The target is a YokE-like PH domain-containing protein from Bacillota.

Target sequence: MEEERLNVYQHVARFKNKYPLTIGWRYRKNASIVEKHLNPGEYVVYAFIAQKNNNPFNIFGSAVVALTNERILIGRKRVVFGYFLDSITPDLFNDLKILGGIIWGKVIIDTVKELVILSDISNDALPEIYSKISDYMMKMKQRFSTSDNCNHSENME

Starting binder sequence: EAREILVNFPDPDSSAVRSLIADLAARVASSSDADAAVTVDEDALRAAGYTLRSLRRYDRNGYYVYNLSIVDDDDDDTFTFAVAKR

Backbone model:
């Protein structure tokens, strides 16, 4: 109880300090969108910055990406009014790729509904992000599968 | 005059920030060497409502990457940009 969980912006700040070449803006504003939409009992385990595509036009915009104990959230506050918030639950996840560039690279999250392209990320950060998302999806799929099995077994009793 | 400058701009919401990035790119392009004395106009930046946090040069894949971090004075929000030159 003495150790507080870091909020979304604190995770973003840690990421930014570690990987300063990652491009982005409005970190505090974008982080606040994610923070305000956390469910009761939901908390952030990791967060980073990227330029996120907007389908269907592939228009990119600076966003905060957060891994929570429940899902992946991607938040961006609009300049005038409103916000964008995307959610990737474990059941939607298909695949994960990283693509290194000359200085900046991409993380691509393949989902049932769409391809999520996260760009302008420091090449230095790509292995860490890949490890974090890969481990996260493995654990969440295992937990989801275990919970599902447990529920079915208990219900049949 | 063919120079290889990779400019990685976020989609900035402010004309002042866009002007700062353009000025930085011009200064980097005009540098004859990897001169560490590349600077930005901090007074103009402050007049526009921003504070320079850092301007640092990194060496990556044969490029000099000038990484700029600024803070919005009104809400303490941070912006990070880069101009890369071969």
């Amino acid at each position: 109880m003495e150790e507080e969980r870091l909020n979304v912006y604190q995770h973003v700040a840690r990421f930014k300090n570690k990987y300063p070449l990652t491009i982005g803006w409005r970190y505090r504003k974008n982080a606040s969108i994610v923070e305000k939409h956390l469910n009761p009992g939901e908390y952030v385990v990791y967060a980073f910055i990227a330029q996120k595509n907007n389908n269907p036009f592939n228009i990119f915009g600076s966003a905060v990406v957060a891994l929570t104990n429940e899902r992946i959230l991607i938040g961006r506050k609009r300049v005038v009014f409103g916000y964008f918030l995307d959610s990737i639950t474990p059941d939607l996840f298909n695949d994960l790729k990283i693509l290194g560039g000359i200085i900046w690279g991409k993380v691509i999250i393949d989902t049932v509904k769409e391809l999520v392209i996260l760009s302008d990320i420091s090449n230095d950060a790509l292995p860490e992000i890949y490890s974090k998302i890969s481990d996260y999806m493995m654990k969440m799929k295992q937990r989801f599968s275990t919970s599902d099995n447990c529920n079915h077994s208990e219900n049949m009793e | 005059e063919a120079r290889e400058i990779l400019v990685n701009f976020p989609d900035p919401d402010s004309s002042a920030v866009r002007s700062l990035i353009a000025d930085l790119a011009a200064r980097v392009a005009s540098s004859s060497d990897a001169d560490a004395a590349v600077t930005v106009d901090e007074d103009a930046l402050r007049a526009a409502g921003y504070t320079l946090r850092s301007l640092r040069r990194y060496d990556r894949n044969g490029y000099y990457v000038y990484n700029l971090s600024i803070v919005d004075d009104d809400d303490d929000d941070t912006f990070t940009f880069a101009v890369a030159k071969r």

All structures and effects on binding described here are a model's predictions, presumably reasonable but not measured.

## Positions 60 and 76

If I change the binder's arginine 60 to phenylalanine and aspartate 76 to glutamate, does predicted binding go down? Yes, it drops, and the starting design remains the baseline. In strand 2, Arg60 rests on the target's Leu21 and forms a salt bridge with its Asp124. Phenylalanine keeps Leu21 and reaches Ile103, but has no charge for the bridge. Glu76 only grazes the target, and the pose shifts, so the cause is uncertain.

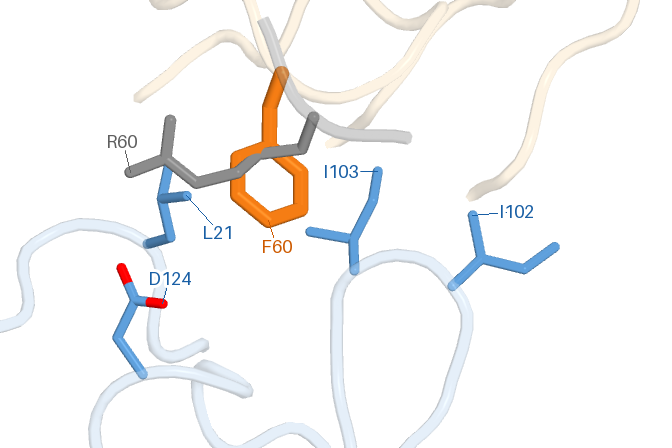
Arginine 60 to phenylalanine, with the old side chain gray, the new one orange, and target Leu21, Ile102, Ile103 and Asp124 blue. Only one of the repeated predictions is pictured each time, with dashes for its possible hydrogen bonds; some don't hold up in repeat predictions, and the text doesn't count them.

## Position 8

Is asparagine 8 to valine predicted to be deleterious to binding? No, it is about neutral, and the baseline stays. Asn8, in strand 1, has no steady contact, whereas valine lies against target Ile23, Trp104 and Asp120. The binder's Asn67 meanwhile loses its hydrogen bond to the backbone of target Pro20, which may offset the new packing.

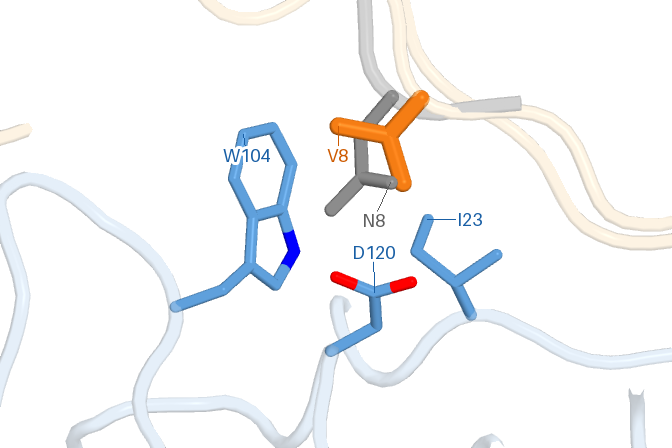
Asparagine 8 to valine, beside target Ile23, Trp104 and Asp120.

## Positions 60 and 77

Do arginine 60 to tyrosine and aspartate 77 to glutamate reduce predicted binding? Yes, they reduce it, and neither is kept. Tyr60 meets target Leu21 and Ile103, but offers Asp124 a hydrogen bond in place of a salt bridge. In strand 4, Glu77 still bonds to the target backbone from Tyr27 to Lys29, yet loses the salt bridge with Lys29. Either missing charge pair could be responsible.

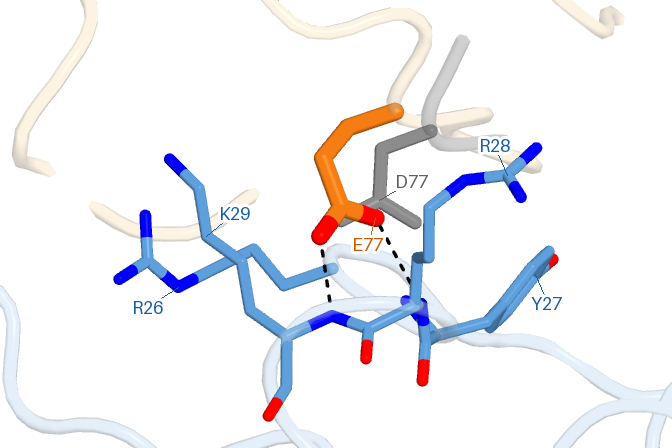
Aspartate 77 to glutamate, beside target Arg26, Tyr27, Arg28 and Lys29.

## Positions 10 and 65

Is the predicted effect of proline 10 to glycine with valine 65 to proline positive, negative, or null? Strongly negative, so the baseline stands. The model cannot place this variant with confidence. Pro10 is a loop residue without steady contact, while Val65 in strand 3 nestles against target Ile103 and Trp104. Proline lacks a backbone hydrogen to donate and could disrupt that strand, though this variant cannot separate the edits.

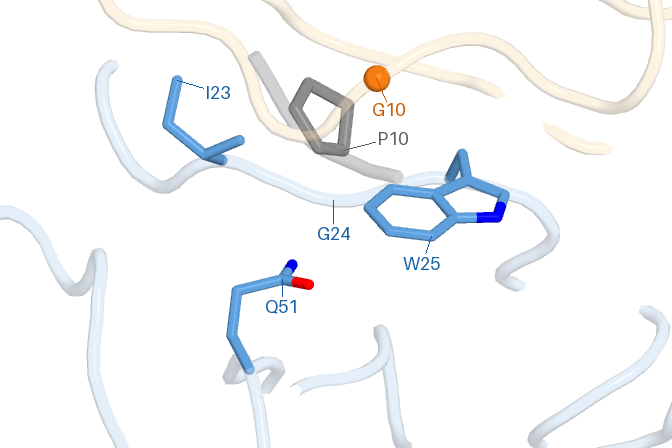
Proline 10 to glycine, laid onto the baseline's pose near target Ile23, Gly24, Trp25 and Gln51.

## Positions 12 and 53

If I introduce proline 12 to methionine and arginine 53 to lysine, does modelled binding fall? No, it holds steady, and the baseline is unchanged. The loop's Pro12 only brushes target Trp25, and neither Met12 nor either residue at strand position 53 makes lasting contact. Binder Phe81 and Ala84 gain packing on target Trp25 and Trp104 respectively, without evident benefit.

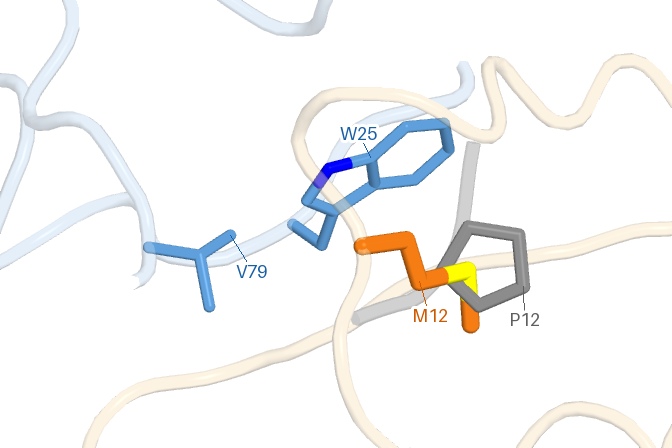
Proline 12 to methionine, near target Trp25 and Val79.

## Positions 65 and 75

Are valine 65 to glycine and aspartate 75 to glutamate expected to harm binding? Yes, severely, and both are discarded. No reliable complex emerges. Glycine removes the side chain that meets target Ile103 and Trp104 and, like proline, suits strands poorly. Glutamate keeps the charge with which the loop's Asp75 pairs with target Lys29, so position 65 is the likelier cause.

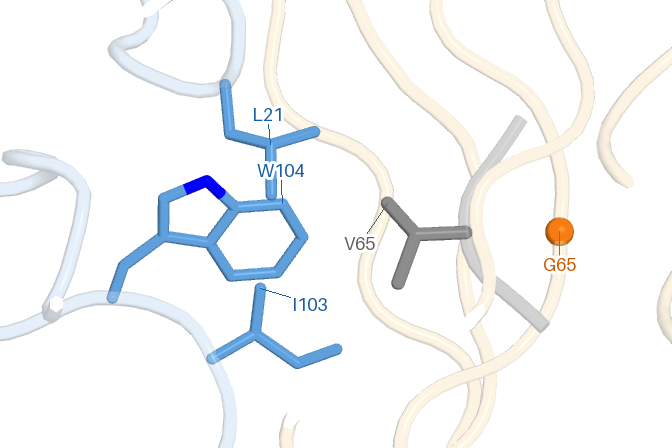
Valine 65 to glycine, laid onto the baseline's pose near target Leu21, Ile103 and Trp104.

## Positions 60 and 67

Do arginine 60 to lysine and asparagine 67 to alanine lower predicted affinity? Yes, they lower it, and the baseline stays. Lys60 preserves the salt bridge with target Asp124 but no longer rests on Leu21. In strand 3, Ala67 loses asparagine's hydrogen bond to target Pro20 and hardly reaches Leu21. A positive charge at 60 is apparently not enough when these neighboring contacts go.

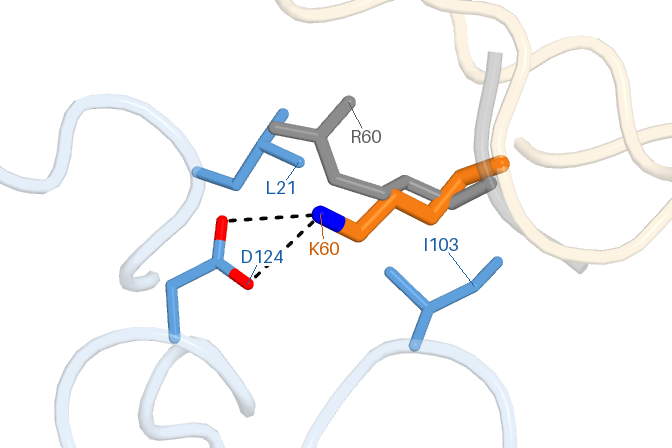
Arginine 60 to lysine, beside target Leu21, Ile103 and Asp124.

## Position 80

Is the computed effect of threonine 80 to glutamine on affinity positive, negative, or null? Essentially null, so threonine stays. Both residues pair their strand 4 backbone with target Gly24 and hydrogen-bond to Tyr27. The longer glutamine also bonds to the backbone of target Pro20, but the preserved contacts seem to matter more than the addition.

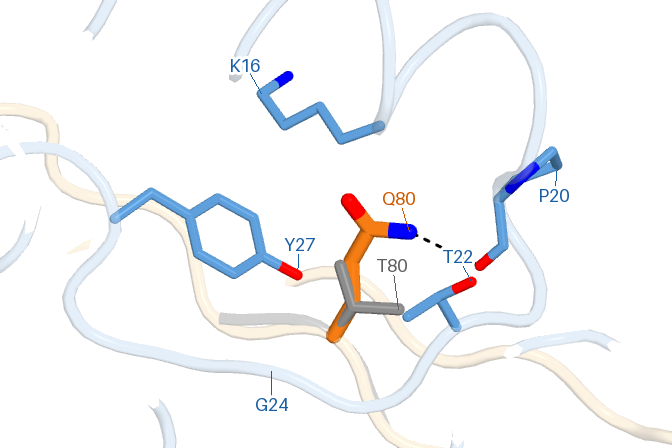
Threonine 80 to glutamine, beside target Lys16, Pro20, Thr22, Gly24 and Tyr27.

## Positions 9 and 85

If I change phenylalanine 9 to methionine and lysine 85 to valine, does predicted binding go down? No, it goes up, and this variant becomes the baseline. Loop position 9 only skims target Ile23 before and after, and position 85 in strand 4 has no steady contact either way. Binder Pro10 now settles against target Gly24, but the contacts do little to explain the gain or assign it to either edit.

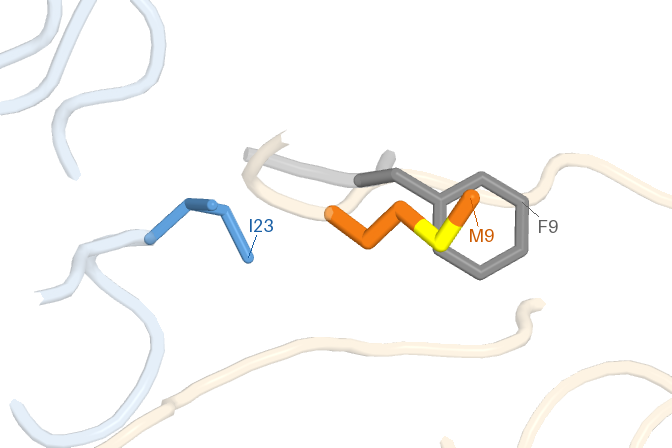
Phenylalanine 9 to methionine, near target Ile23.

## Positions 61 and 77

Are asparagine 61 to methionine and aspartate 77 to glutamine deleterious to modelled binding? Yes, deleterious, and neither is carried forward. The loop's Met61 trades a hydrogen bond to the backbone of target Ile102 for packing against it. Gln77 contacts target Trp25 and Arg26, but gives up the Lys29 salt bridge and the bonds to the Tyr27 and Arg28 backbone. The new contacts seem a poor substitute for these polar ones.

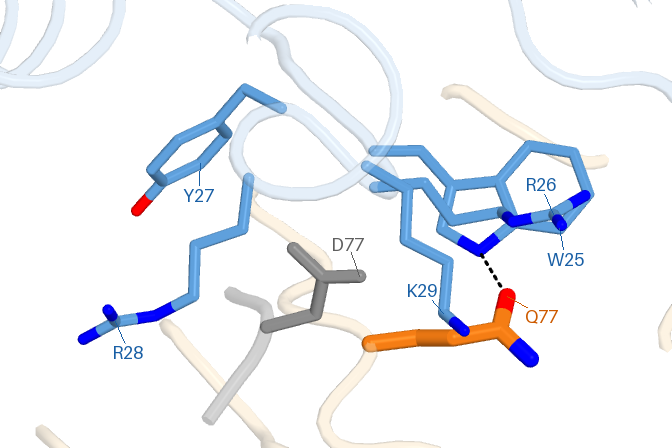
Aspartate 77 to glutamine, beside the target stretch from Trp25 to Lys29.

## Position 78

Does threonine 78 to leucine reduce predicted binding? No, binding holds, and the baseline is retained. Thr78 in strand 4 pairs its backbone with target Arg26 and leans on Tyr27, while leucine makes only glancing contact. Binder Asp75 and Asp77 also lose interactions, and Asp76 gains packing on target Arg28. The contacts do not explain why so much loosening is tolerated.

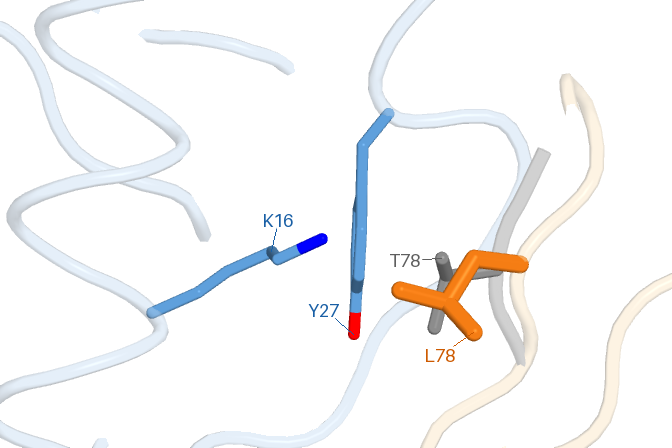
Threonine 78 to leucine, near target Lys16 and Tyr27.

## Positions 9 and 60

Is the expected effect of methionine 9 to isoleucine with arginine 60 to methionine positive, negative, or null? Sharply negative, so both are dropped. Ile9 grazes target Ile23 much as before. Met60 keeps its contact with target Leu21 but cannot form the Asp124 salt bridge, and binder Asp77 loses its bridge to target Lys29. The lost charge pairs are plausible causes, although isoleucine may contribute.

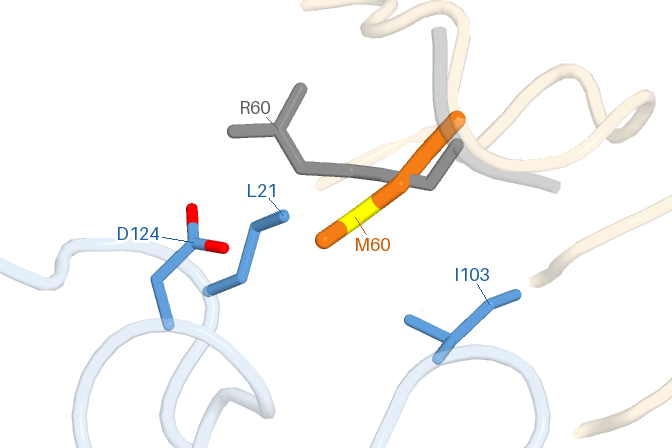
Arginine 60 to methionine, beside target Leu21, Ile103 and Asp124.

## Positions 63 and 79

If I introduce tyrosine 63 to tryptophan and phenylalanine 79 to alanine, does computed binding weaken? No, it strengthens, and both enter the baseline. Trp63 in strand 3 covers target Ile102 and Ile103 as tyrosine does, and Ala79 in strand 4 still touches target Trp25. Binder Thr78 gains a hydrogen bond to target Lys16. A broader ring may suit the isoleucines, or alanine may leave Trp25 more room, but neither edit is tested alone.

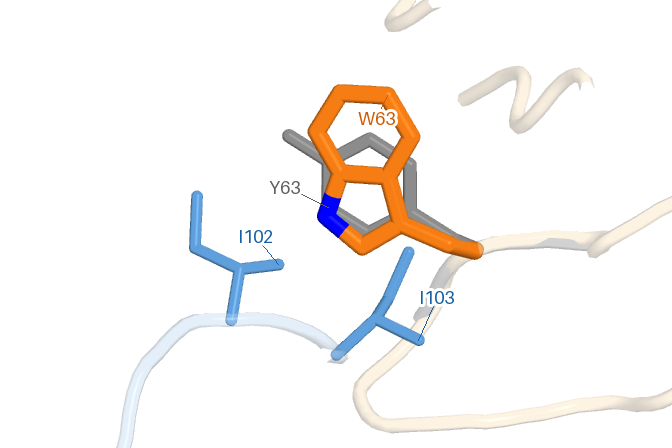
Tyrosine 63 to tryptophan, against target Ile102 and Ile103.

## Position 75

Is aspartate 75 to glutamate, on its own, predicted to be deleterious? No, it is neutral, and aspartate stays. Glutamate keeps the salt bridge with target Lys29 and adds packing there. Binder Asp72 also pairs with Lys29, while Thr78 loses its bond to target Lys16. Either acid seems to serve, which points further to Gly65 as the trouble in the earlier pairing.

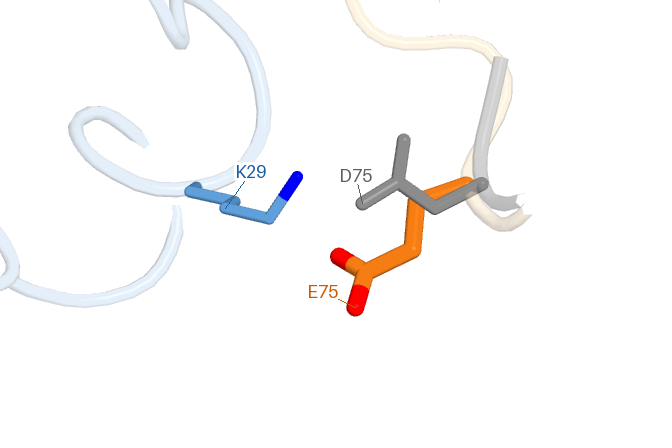
Aspartate 75 to glutamate, beside target Lys29.

## Position 58

Does tyrosine 58 to asparagine reduce modelled binding? Yes, greatly, and the edit is rejected. Tyr58 in strand 2 lies against target Pro20 and Leu21, and with asparagine the model finds no dependable placement. A small polar amide probably cannot replace an aromatic ring on this hydrophobic patch.

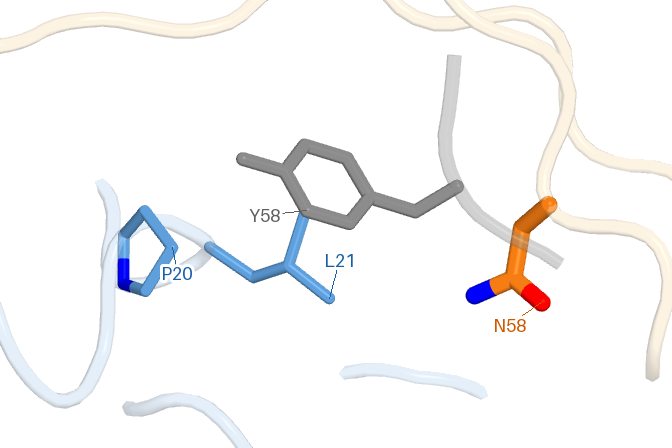
Tyrosine 58 to asparagine, laid onto the baseline's pose near target Pro20 and Leu21.

## Position 10

Is the predicted effect of proline 10 to glycine alone positive, negative, or null? Positive, and this variant becomes the baseline. Pro10 by now presses on target Ile23 and Gln51, which glycine scarcely touches. However, binder Met9 and Asp11 gain backbone hydrogen bonds to target Trp25 and Arg26 respectively, and Asp11 forms a salt bridge with Arg26. Added flexibility plausibly lets the loop settle. The earlier loss with this edit likely comes from Pro65, though the baseline differs.

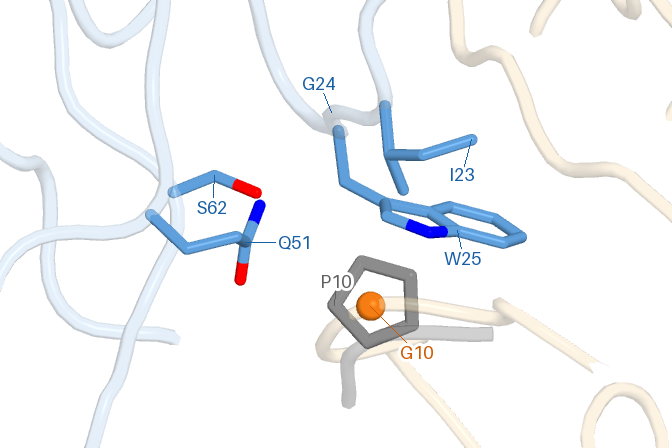
Proline 10 to glycine, near target Ile23, Gly24, Trp25, Gln51 and Ser62.

## Position 69

If I change serine 69 to aspartate, does predicted binding go down? No, it stays about level, and serine is retained. Ser69 in strand 3 barely reaches target Lys16, whereas aspartate forms a salt bridge with it. Binder Phe81 loses its packing on target Trp25, perhaps canceling the benefit.

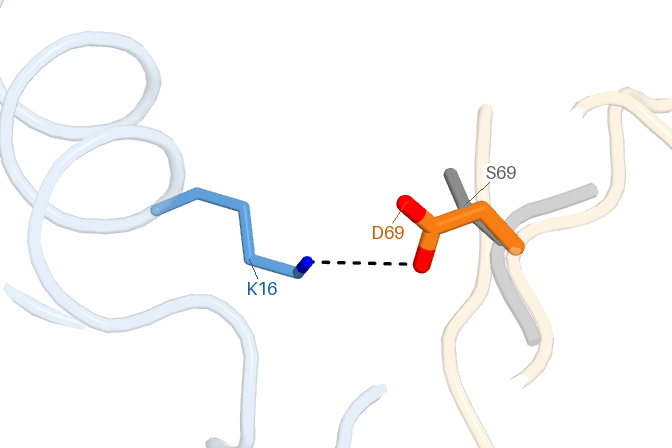
Serine 69 to aspartate, beside target Lys16.

## What the predictions favor

The best design carries Met9, Gly10, Trp63, Ala79 and Val85. It is predicted to bind far better than the start, with a confidently modelled interface.

Final binder sequence: EAREILVNMGDPDSSAVRSLIADLAARVASSSDADAAVTVDEDALRAAGYTLRSLRRYDRNGWYVYNLSIVDDDDDDTATFAVAVR

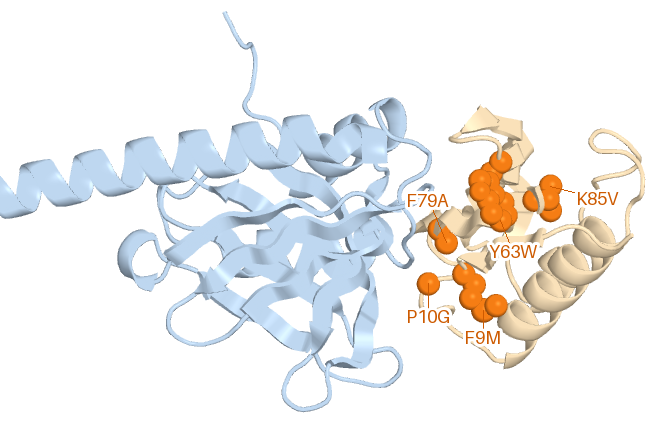
The final complex, with the target pale blue, the binder pale orange, and side chains that differ from the start as orange spheres.

The predictions favor a binder that engages the target's loop from Pro20 to Arg26 through both backbone and side chains. Binder Thr78 and Thr80 pair with the backbone of target Arg26 and Gly24, though some substitution is tolerated at both. A flexible Gly10 appears to let binder Met9 and Asp11 join in, while Pro12, Val17, Tyr50, Ile70, Ala79 and Phe81 surround target Trp25.

The hydrophobic patches favor an aromatic at binder position 58 against target Pro20 and Leu21, another at 63 against Ile102 and Ile103, and a strand-friendly valine at 65. For charge, the favored residues are arginine at 60, reaching both target Leu21 and Asp124, and acids at 11, 75 and 77, facing target Arg26 and Lys29. Binder Asn61 and Asn67 supply hydrogen bonds to the target backbone. The evidence for 60, 61, 65, 67 and 77 comes only from paired edits.

The predictions argue against a small polar residue at 58, proline or glycine at 65, and replacing Arg60 or Asp77, even with a residue of like charge. Extra contacts from substitutions at 8, 69 or 80 bring no clear predicted gain.